Mutating a minibinder against a bacterial PadR domain

The target is a bacterial protein annotated as containing the N-terminal domain of a PadR transcription regulator.

Target sequence: MHASKVEVVVLGLLAEEPLYGYDLLERFRTRSMGFWVEVGKASVYQTLRRLEEHALASGRPQEGTEGPDRRVYRITAAGRARLRAGLRERVADARPYETDAALALGFVHLLPLDDARRAVGEREMALYEWRSTIAGERERAASAQGAAGAVALRMLDLQDALAETEQRWLQAFGDDLPKLRA

Starting binder: MEEVEKFLEKVLEEGEEATDEELAYMIDGAFNLAFDVLDEMDDIEDGGGDSDDDKERYEELQEEKEIIAEAMDILWDIREERAGSTIFFRRDR

This is the structural model for those sequences.
Amino acid sequence: MHASKVEVVVLGLLAEEPLYGYDLLERFRTRSMGFWVEVGKASVYQTLRRLEEHALASGRPQEGTEGPDRRVYRITAAGRARLRAGLRERVADARPYETDAALALGFVHLLPLDDARRAVGEREMALYEWRSTIAGERERAASAQGAAGAVALRMLDLQDALAETEQRWLQAFGDDLPKLRA
Amino acid sequence: MEEVEKFLEKVLEEGEEATDEELAYMIDGAFNLAFDVLDEMDDIEDGGGDSDDDKERYEELQEEKEIIAEAMDILWDIREERAGSTIFFRRDR
Repeated sequence: MHASKVEVVVLGLLAEEPLYGYDLLERFRTRSMGFWVEVGKASVYQTLRRLEEHALASGRPQEGTEGPDRRVYRITAAGRARLRAGLRERVADARPYETDAALALGFVHLLPLDDARRAVGEREMALYEWRSTIAGERERAASAQGAAGAVALRMLDLQDALAETEQRWLQAFGDDLPKLRA
Repeated sequence: MEEVEKFLEKVLEEGEEATDEELAYMIDGAFNLAFDVLDEMDDIEDGGGDSDDDKERYEELQEEKEIIAEAMDILWDIREERAGSTIFFRRDR
């Protein structure tokens, strides 16, 4: 059985240290994870529940609290084994990146030329804005600490490099659009 | 249902004024409520889920799940505004 994307994320965060449910969600901010992984909040708590049910993680009440009940979640030995297998499998996976834009660009010849040019230009502007957003996040995360912080910065660098590469491709593709019509 | 609706009311009334620590407690409370709802849904499924009463309760639990998700979204939006961050979780549009 393959670990899901959300399962790998939750196990990975718990493997670094025990966490409250809030802390799992907060790690998305401190790691800039929303820039390179798409996960919903409901998926996080549903997955955490399943991990505990299958003994891949365990929750313990917080001792001595004065507020509402909180639970500290910890990865188990079985959870670490599941995580390690999931990480190895995913890092080695050579499946291509998929985007909605790639789907649409594959049919761009079905647009009138002026419409195709406009659409490509709009995507170029969107990628410029996206790279500006990545740069801002990289600046905010510049003080990130430890190996996890260093990796988070490198994941932002990956997202920027992908956007830059597509920008160069789009310029050439846009120039060729008249040739692709007939 | 009443407990989940009261939780959402508390979030709406108190969330904006909550300290960072109080906000974290409220979010963990949402986790606890979600676990309770999901556990009951599983109990119905494990029992077969065939009666009219089971089907009606399951639909109520689906509504409770949605209310908890709304409360969680509100709490997290408040957290995101305080952090000054633009991207935590991507949302469906």

All structures and binding effects described here were computed, not measured.

The first mutant altered the binder by Ser85Asn, and its predicted grip stayed about as it was. This loop serine only grazed the target's Arg29, and asparagine merely brushed Arg29 and Arg140. Ser85 was kept.

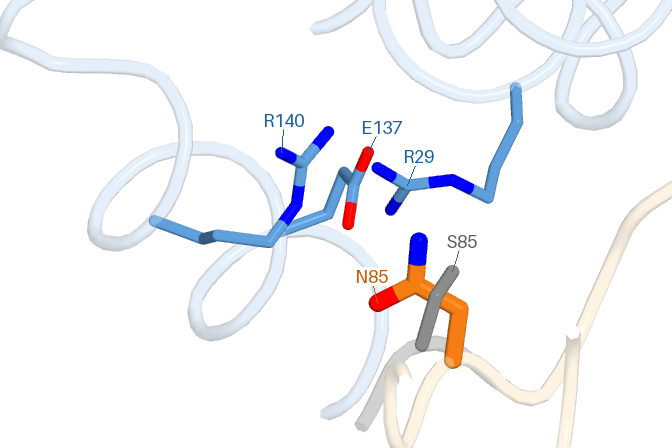
Ser85Asn near target Arg29, Glu137 and Arg140, with the old side chain in gray, the new one in orange and target residues in blue. Throughout, dashed lines are the polar contacts of just the one model drawn; only those that persist from model to model count as bonds in the text.

Relative to the starting design, Asp28Ser/Arg90Glu made a far poorer predicted binder. Asp28, in the binder's second helix, had hydrogen-bonded to the backbone of target Gly21 and Tyr22 and formed a salt bridge with Arg70. Loop residue Arg90 had rested against the target's Glu38, where a glutamate might be repelled. The mutant had no reliable modelled placement, and neither mutation could be blamed alone.

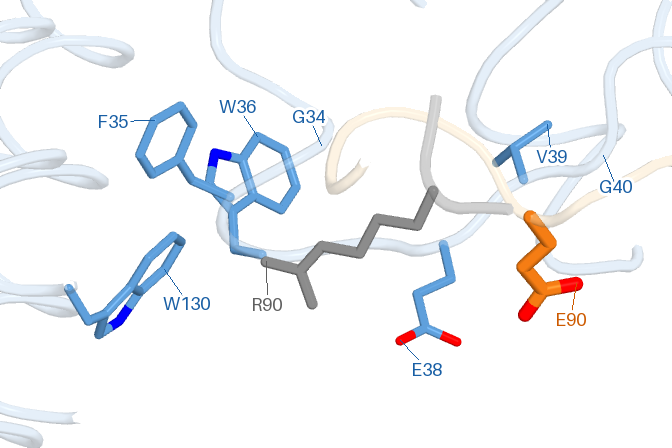
Arg90Glu beside target Phe35, Glu38 and Val39.

In silico, the Asp28Ser/Arg91Ile mutant's affinity also fell far below the running best, again without a trustworthy pose. Removing Arg91 from beside the target's like-charged Lys41 might have seemed helpful, which cast suspicion on the shared loss of Asp28.

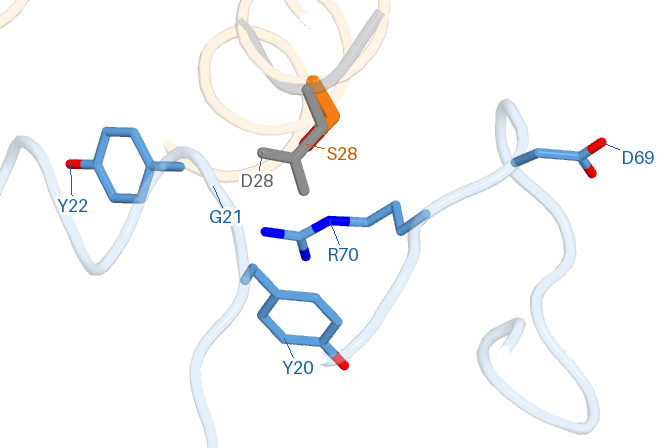
Asp28Ser laid onto the earlier design's pose, with target Gly21, Tyr22 and Arg70.

With Ala69Leu/Phe89Leu, the binder's predicted hold loosened. In the third helix, Ala69 had skimmed target Tyr45, whereas leucine leaned on Ala42. In the loop, Leu89 kept the phenylalanine's contacts with target Leu25, Phe28, Val39 and Lys41, adding a backbone hydrogen bond to Lys41. The binder's Met72 lost touch with Leu25, but the contacts offered no clear explanation.

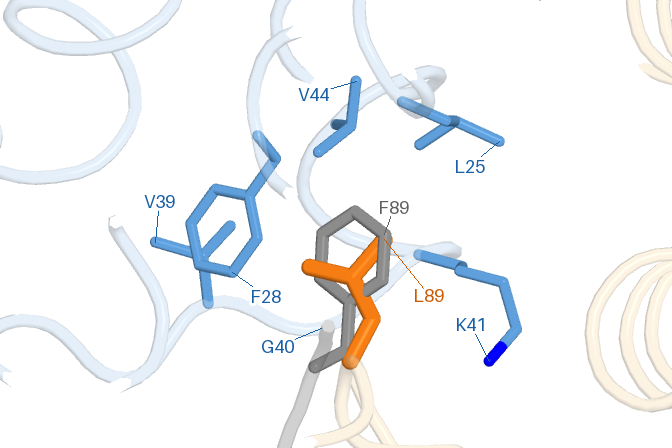
Phe89Leu among target Leu25, Phe28, Val39 and Lys41.

Arg79His made a better predicted binder and became the running best. Arg79, in the third helix, had formed a salt bridge with target Glu26 but also lay near the positive Arg29. Histidine kept the packing and hydrogen bond to target Tyr22 and hydrogen-bonded to Glu26. A shorter, largely neutral side chain probably satisfied both partners while avoiding the repulsion.

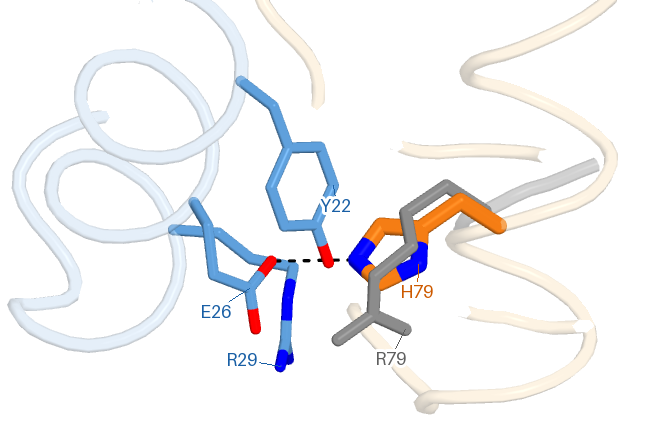
Arg79His with target Tyr22, Glu26 and Arg29.

The Asp28Met mutant's computed affinity dropped steeply, and no dependable pose emerged. This time position 28 changed alone. Methionine has no carboxylate to accept backbone hydrogen bonds or pair with the target's Arg70, a likely reason for the loss.

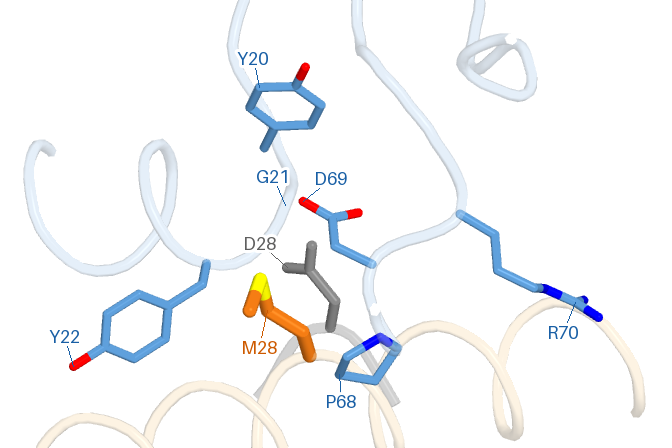
Asp28Met near target Gly21, Tyr22 and Arg70.

Changing the binder by Lys65Ala left its modelled grip much the same. The third-helix lysine had barely reached target Gln46, and alanine only grazed Tyr45, suggesting a peripheral position. Lys65 stayed.

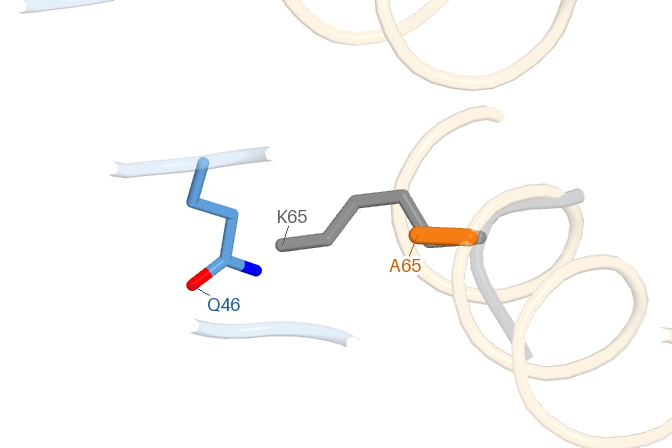
Lys65Ala beside target Gln46.

Against the running best, Met72Ile/Arg90Phe gave a stronger predicted binder, and both mutations were carried forward. Ile72, in the third helix, kept methionine's packing on target Lys41 and Tyr45 but not Leu25. Arg90 had lain against target Glu38, with a backbone hydrogen bond to Val39. Phe90 instead settled among Leu25, Phe28, Val39 and Lys41, where the binder's Phe89 had sat, and Phe89 let go of Leu25 and Lys41. The rearranged loop may have covered more nonpolar surface, though either mutation could have contributed.

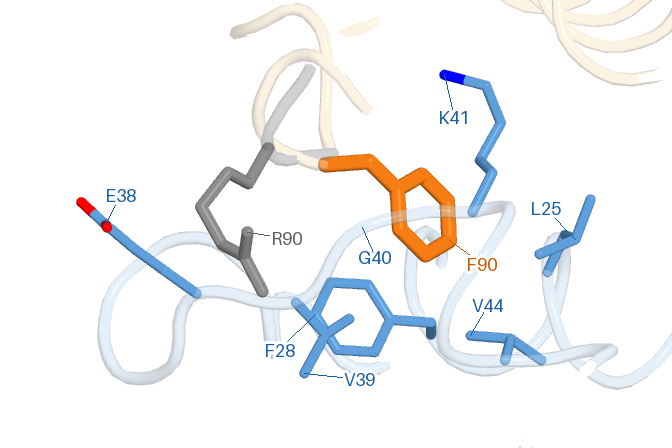
Arg90Phe with target Leu25, Phe28, Glu38, Val39 and Lys41.

For Glu80Asn, calculated affinity declined. The third-helix glutamate had packed against the target's Arg29, which the shorter, uncharged asparagine hardly reached.

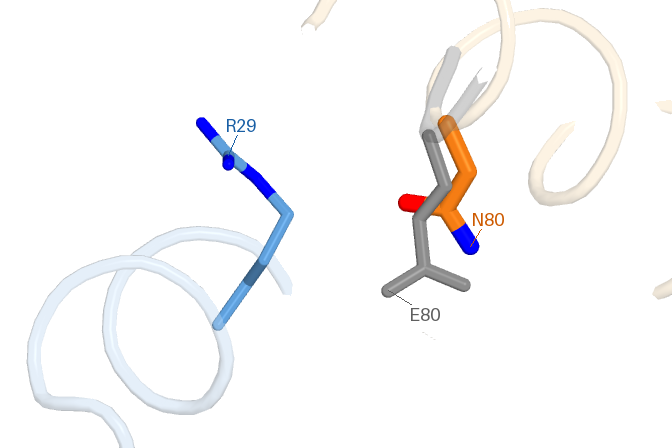
Glu80Asn beside target Arg29.

The binder was next altered by Ala34Leu/Phe90Met, which greatly loosened its predicted grip. Ala34, in the second helix, had sat against target Tyr45, while leucine found no stable contact. Met90 left the phenylalanine's hydrophobic site for Glu38 and the Val39 backbone, much like the original arginine. The whole binder shifted, gaining contacts with target Glu66 and Pro68 but losing Asp28's hydrogen bond to Gly21. Crowding at position 34, loss of the aromatic ring, or both could have been responsible.

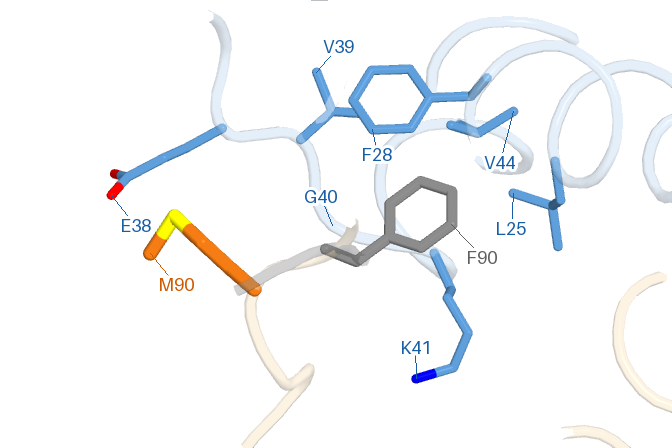
Phe90Met with target Leu25, Phe28, Glu38, Val39 and Lys41.

Compared with the running best, Asp28Val made a much weaker predicted binder, with no credible placement on the target. Valine is near aspartate in size but, like serine and methionine, lacks its charge. The carboxylate therefore seemed to matter more than the bulk.

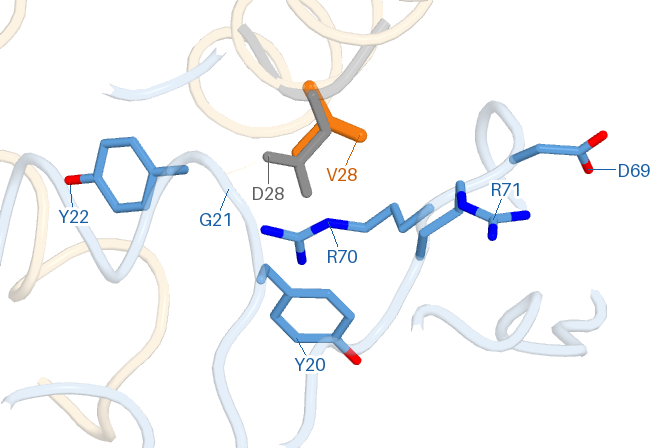
Asp28Val superimposed on the earlier design's pose, near target Gly21, Tyr22 and Arg70.

In silico, the Glu80Asp mutant bound less well than the running best. Aspartate kept the negative charge yet scarcely touched target Arg29, and a new contact between binder Ile87 and target Thr133 did not compensate. Together with the asparagine result, this suggested that glutamate's length mattered.

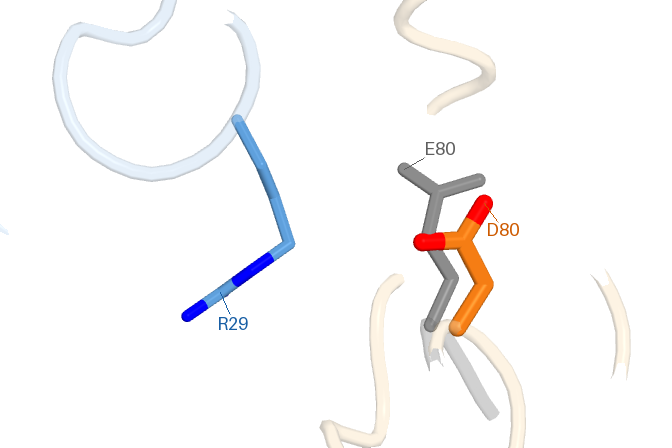
Glu80Asp next to target Arg29.

Introducing Ile72Val/Thr86Val slackened the modelled grip. The smaller Val72 retained target Lys41 but lost Tyr45. Loop residue Thr86 had packed on target Phe35, Thr133 and Glu137 and hydrogen-bonded to Glu137. Valine, lacking the hydroxyl, lay against Arg29 instead, and the binder's Ile87 moved from Phe35 to Thr133. Either mutation could explain the decline.

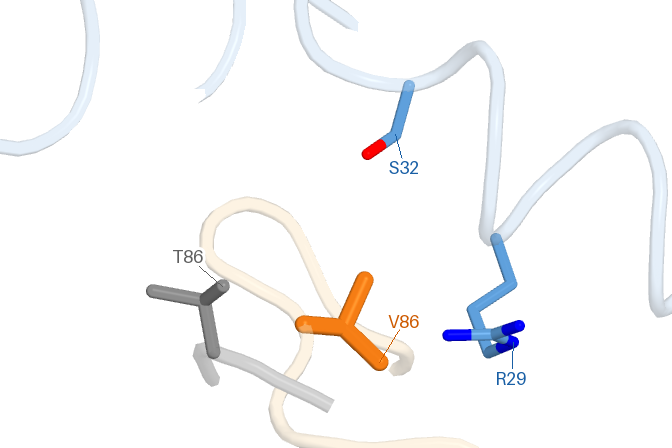
Thr86Val with target Arg29 and Ser32, the old binder laid onto the new pose.

Phe35Met/Phe89Met made a better predicted binder and became the running best. In the binder's second helix, Met35 kept packing on target Tyr45, Leu48 and Arg49 but lost Tyr73. Met89 retained target Phe28, Arg29, Ser32 and Phe35, giving up Gly34. Nearby, binder Asn32 gained contact with Arg71, and Leu38 with Tyr45. Flexible side chains may have let the helix seat more closely, but the two mutations were not tested separately.

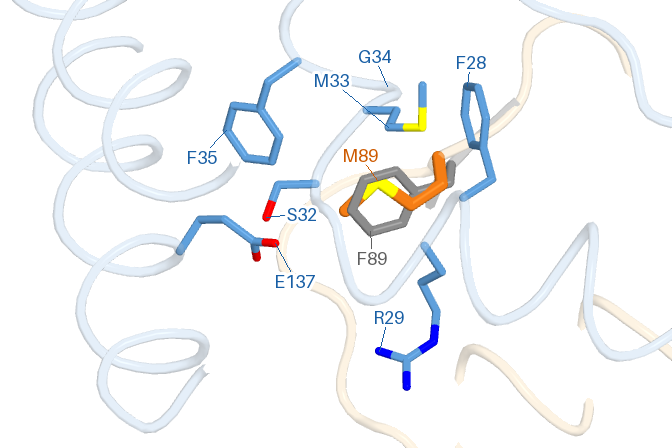
Phe89Met among target Phe28, Arg29, Ser32 and Phe35.

The Asp73Tyr mutant's computed affinity fell sharply. Asp73, in the third helix, had packed against target Lys41 and formed a salt bridge with it, whereas tyrosine only brushed it. The binder's loop also lost Ser85's hydrogen bond to Arg29 and Thr86's packing on Glu137. Losing the charge pair was the likeliest cause.

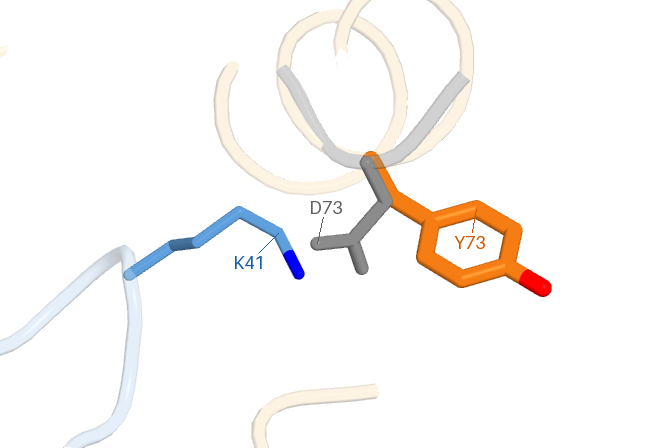
Asp73Tyr beside target Lys41.

After Tyr25Gly, the binder's predicted grip was about unchanged. This second-helix tyrosine had rested on target Pro68 and Arg70, which glycine barely met, so that packing apparently contributed little. Tyr25 was retained.

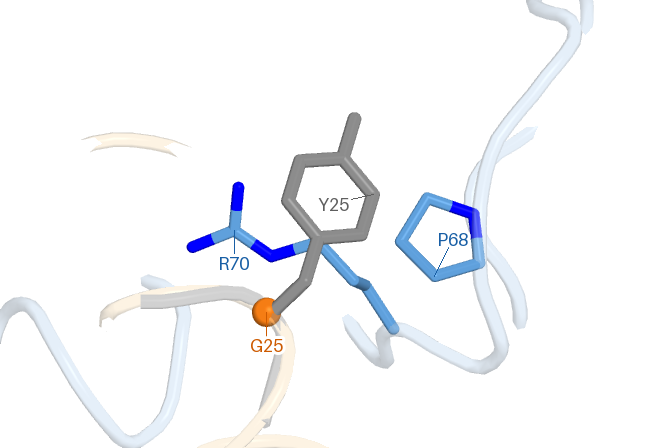
Tyr25Gly near target Pro68 and Arg70.

The best design overall carried Phe35Met/Met72Ile/Arg79His/Phe89Met/Arg90Phe. It was predicted to bind far better than the starting design, with a confidently modelled interface.

Final binder: MEEVEKFLEKVLEEGEEATDEELAYMIDGAFNLAMDVLDEMDDIEDGGGDSDDDKERYEELQEEKEIIAEAIDILWDIHEERAGSTIFMFRDR

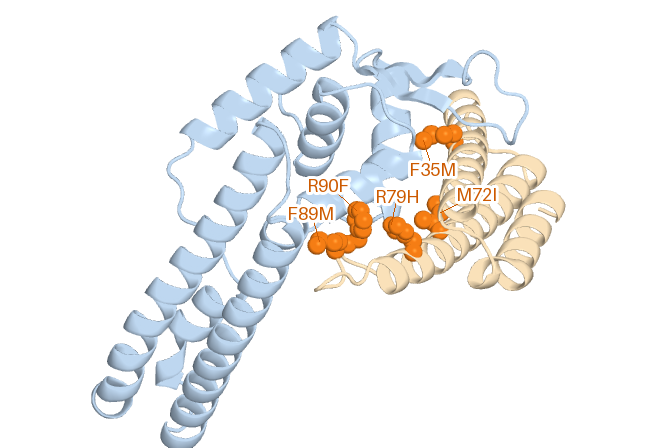
The final complex, with the target in pale blue, the binder in pale orange and side chains that differ from the start as orange spheres.

For this target, the predictions favored well-placed acids on the binder: above all Asp28, meeting the target's Tyr22 backbone and Arg70, then Asp73 opposite Lys41 and the long Glu80 near Arg29. Binder Asp39 and Asp42 also paired with target Arg49, but were never varied. Facing target Tyr22 and Glu26, position 79 did better with a compact hydrogen-bonding histidine than with arginine.

The favored designs also covered the target's Tyr45 with the binder's nonpolar Phe31, Ala34, Met35, Leu38 and Ile72. Their loop placed Phe90 against target Leu25, Phe28 and Val39, Met89 against Phe28 and Phe35, and Thr86's hydroxyl at Glu137, although these preferences came from paired mutations. The substitutions tried at binder positions 25, 65 and 85 mattered little. The predictions argued against removing the carboxylate at 28 or 73 or shortening residue 80, and more tentatively against enlarging residue 34, shrinking residue 72 or giving up the ring at 90.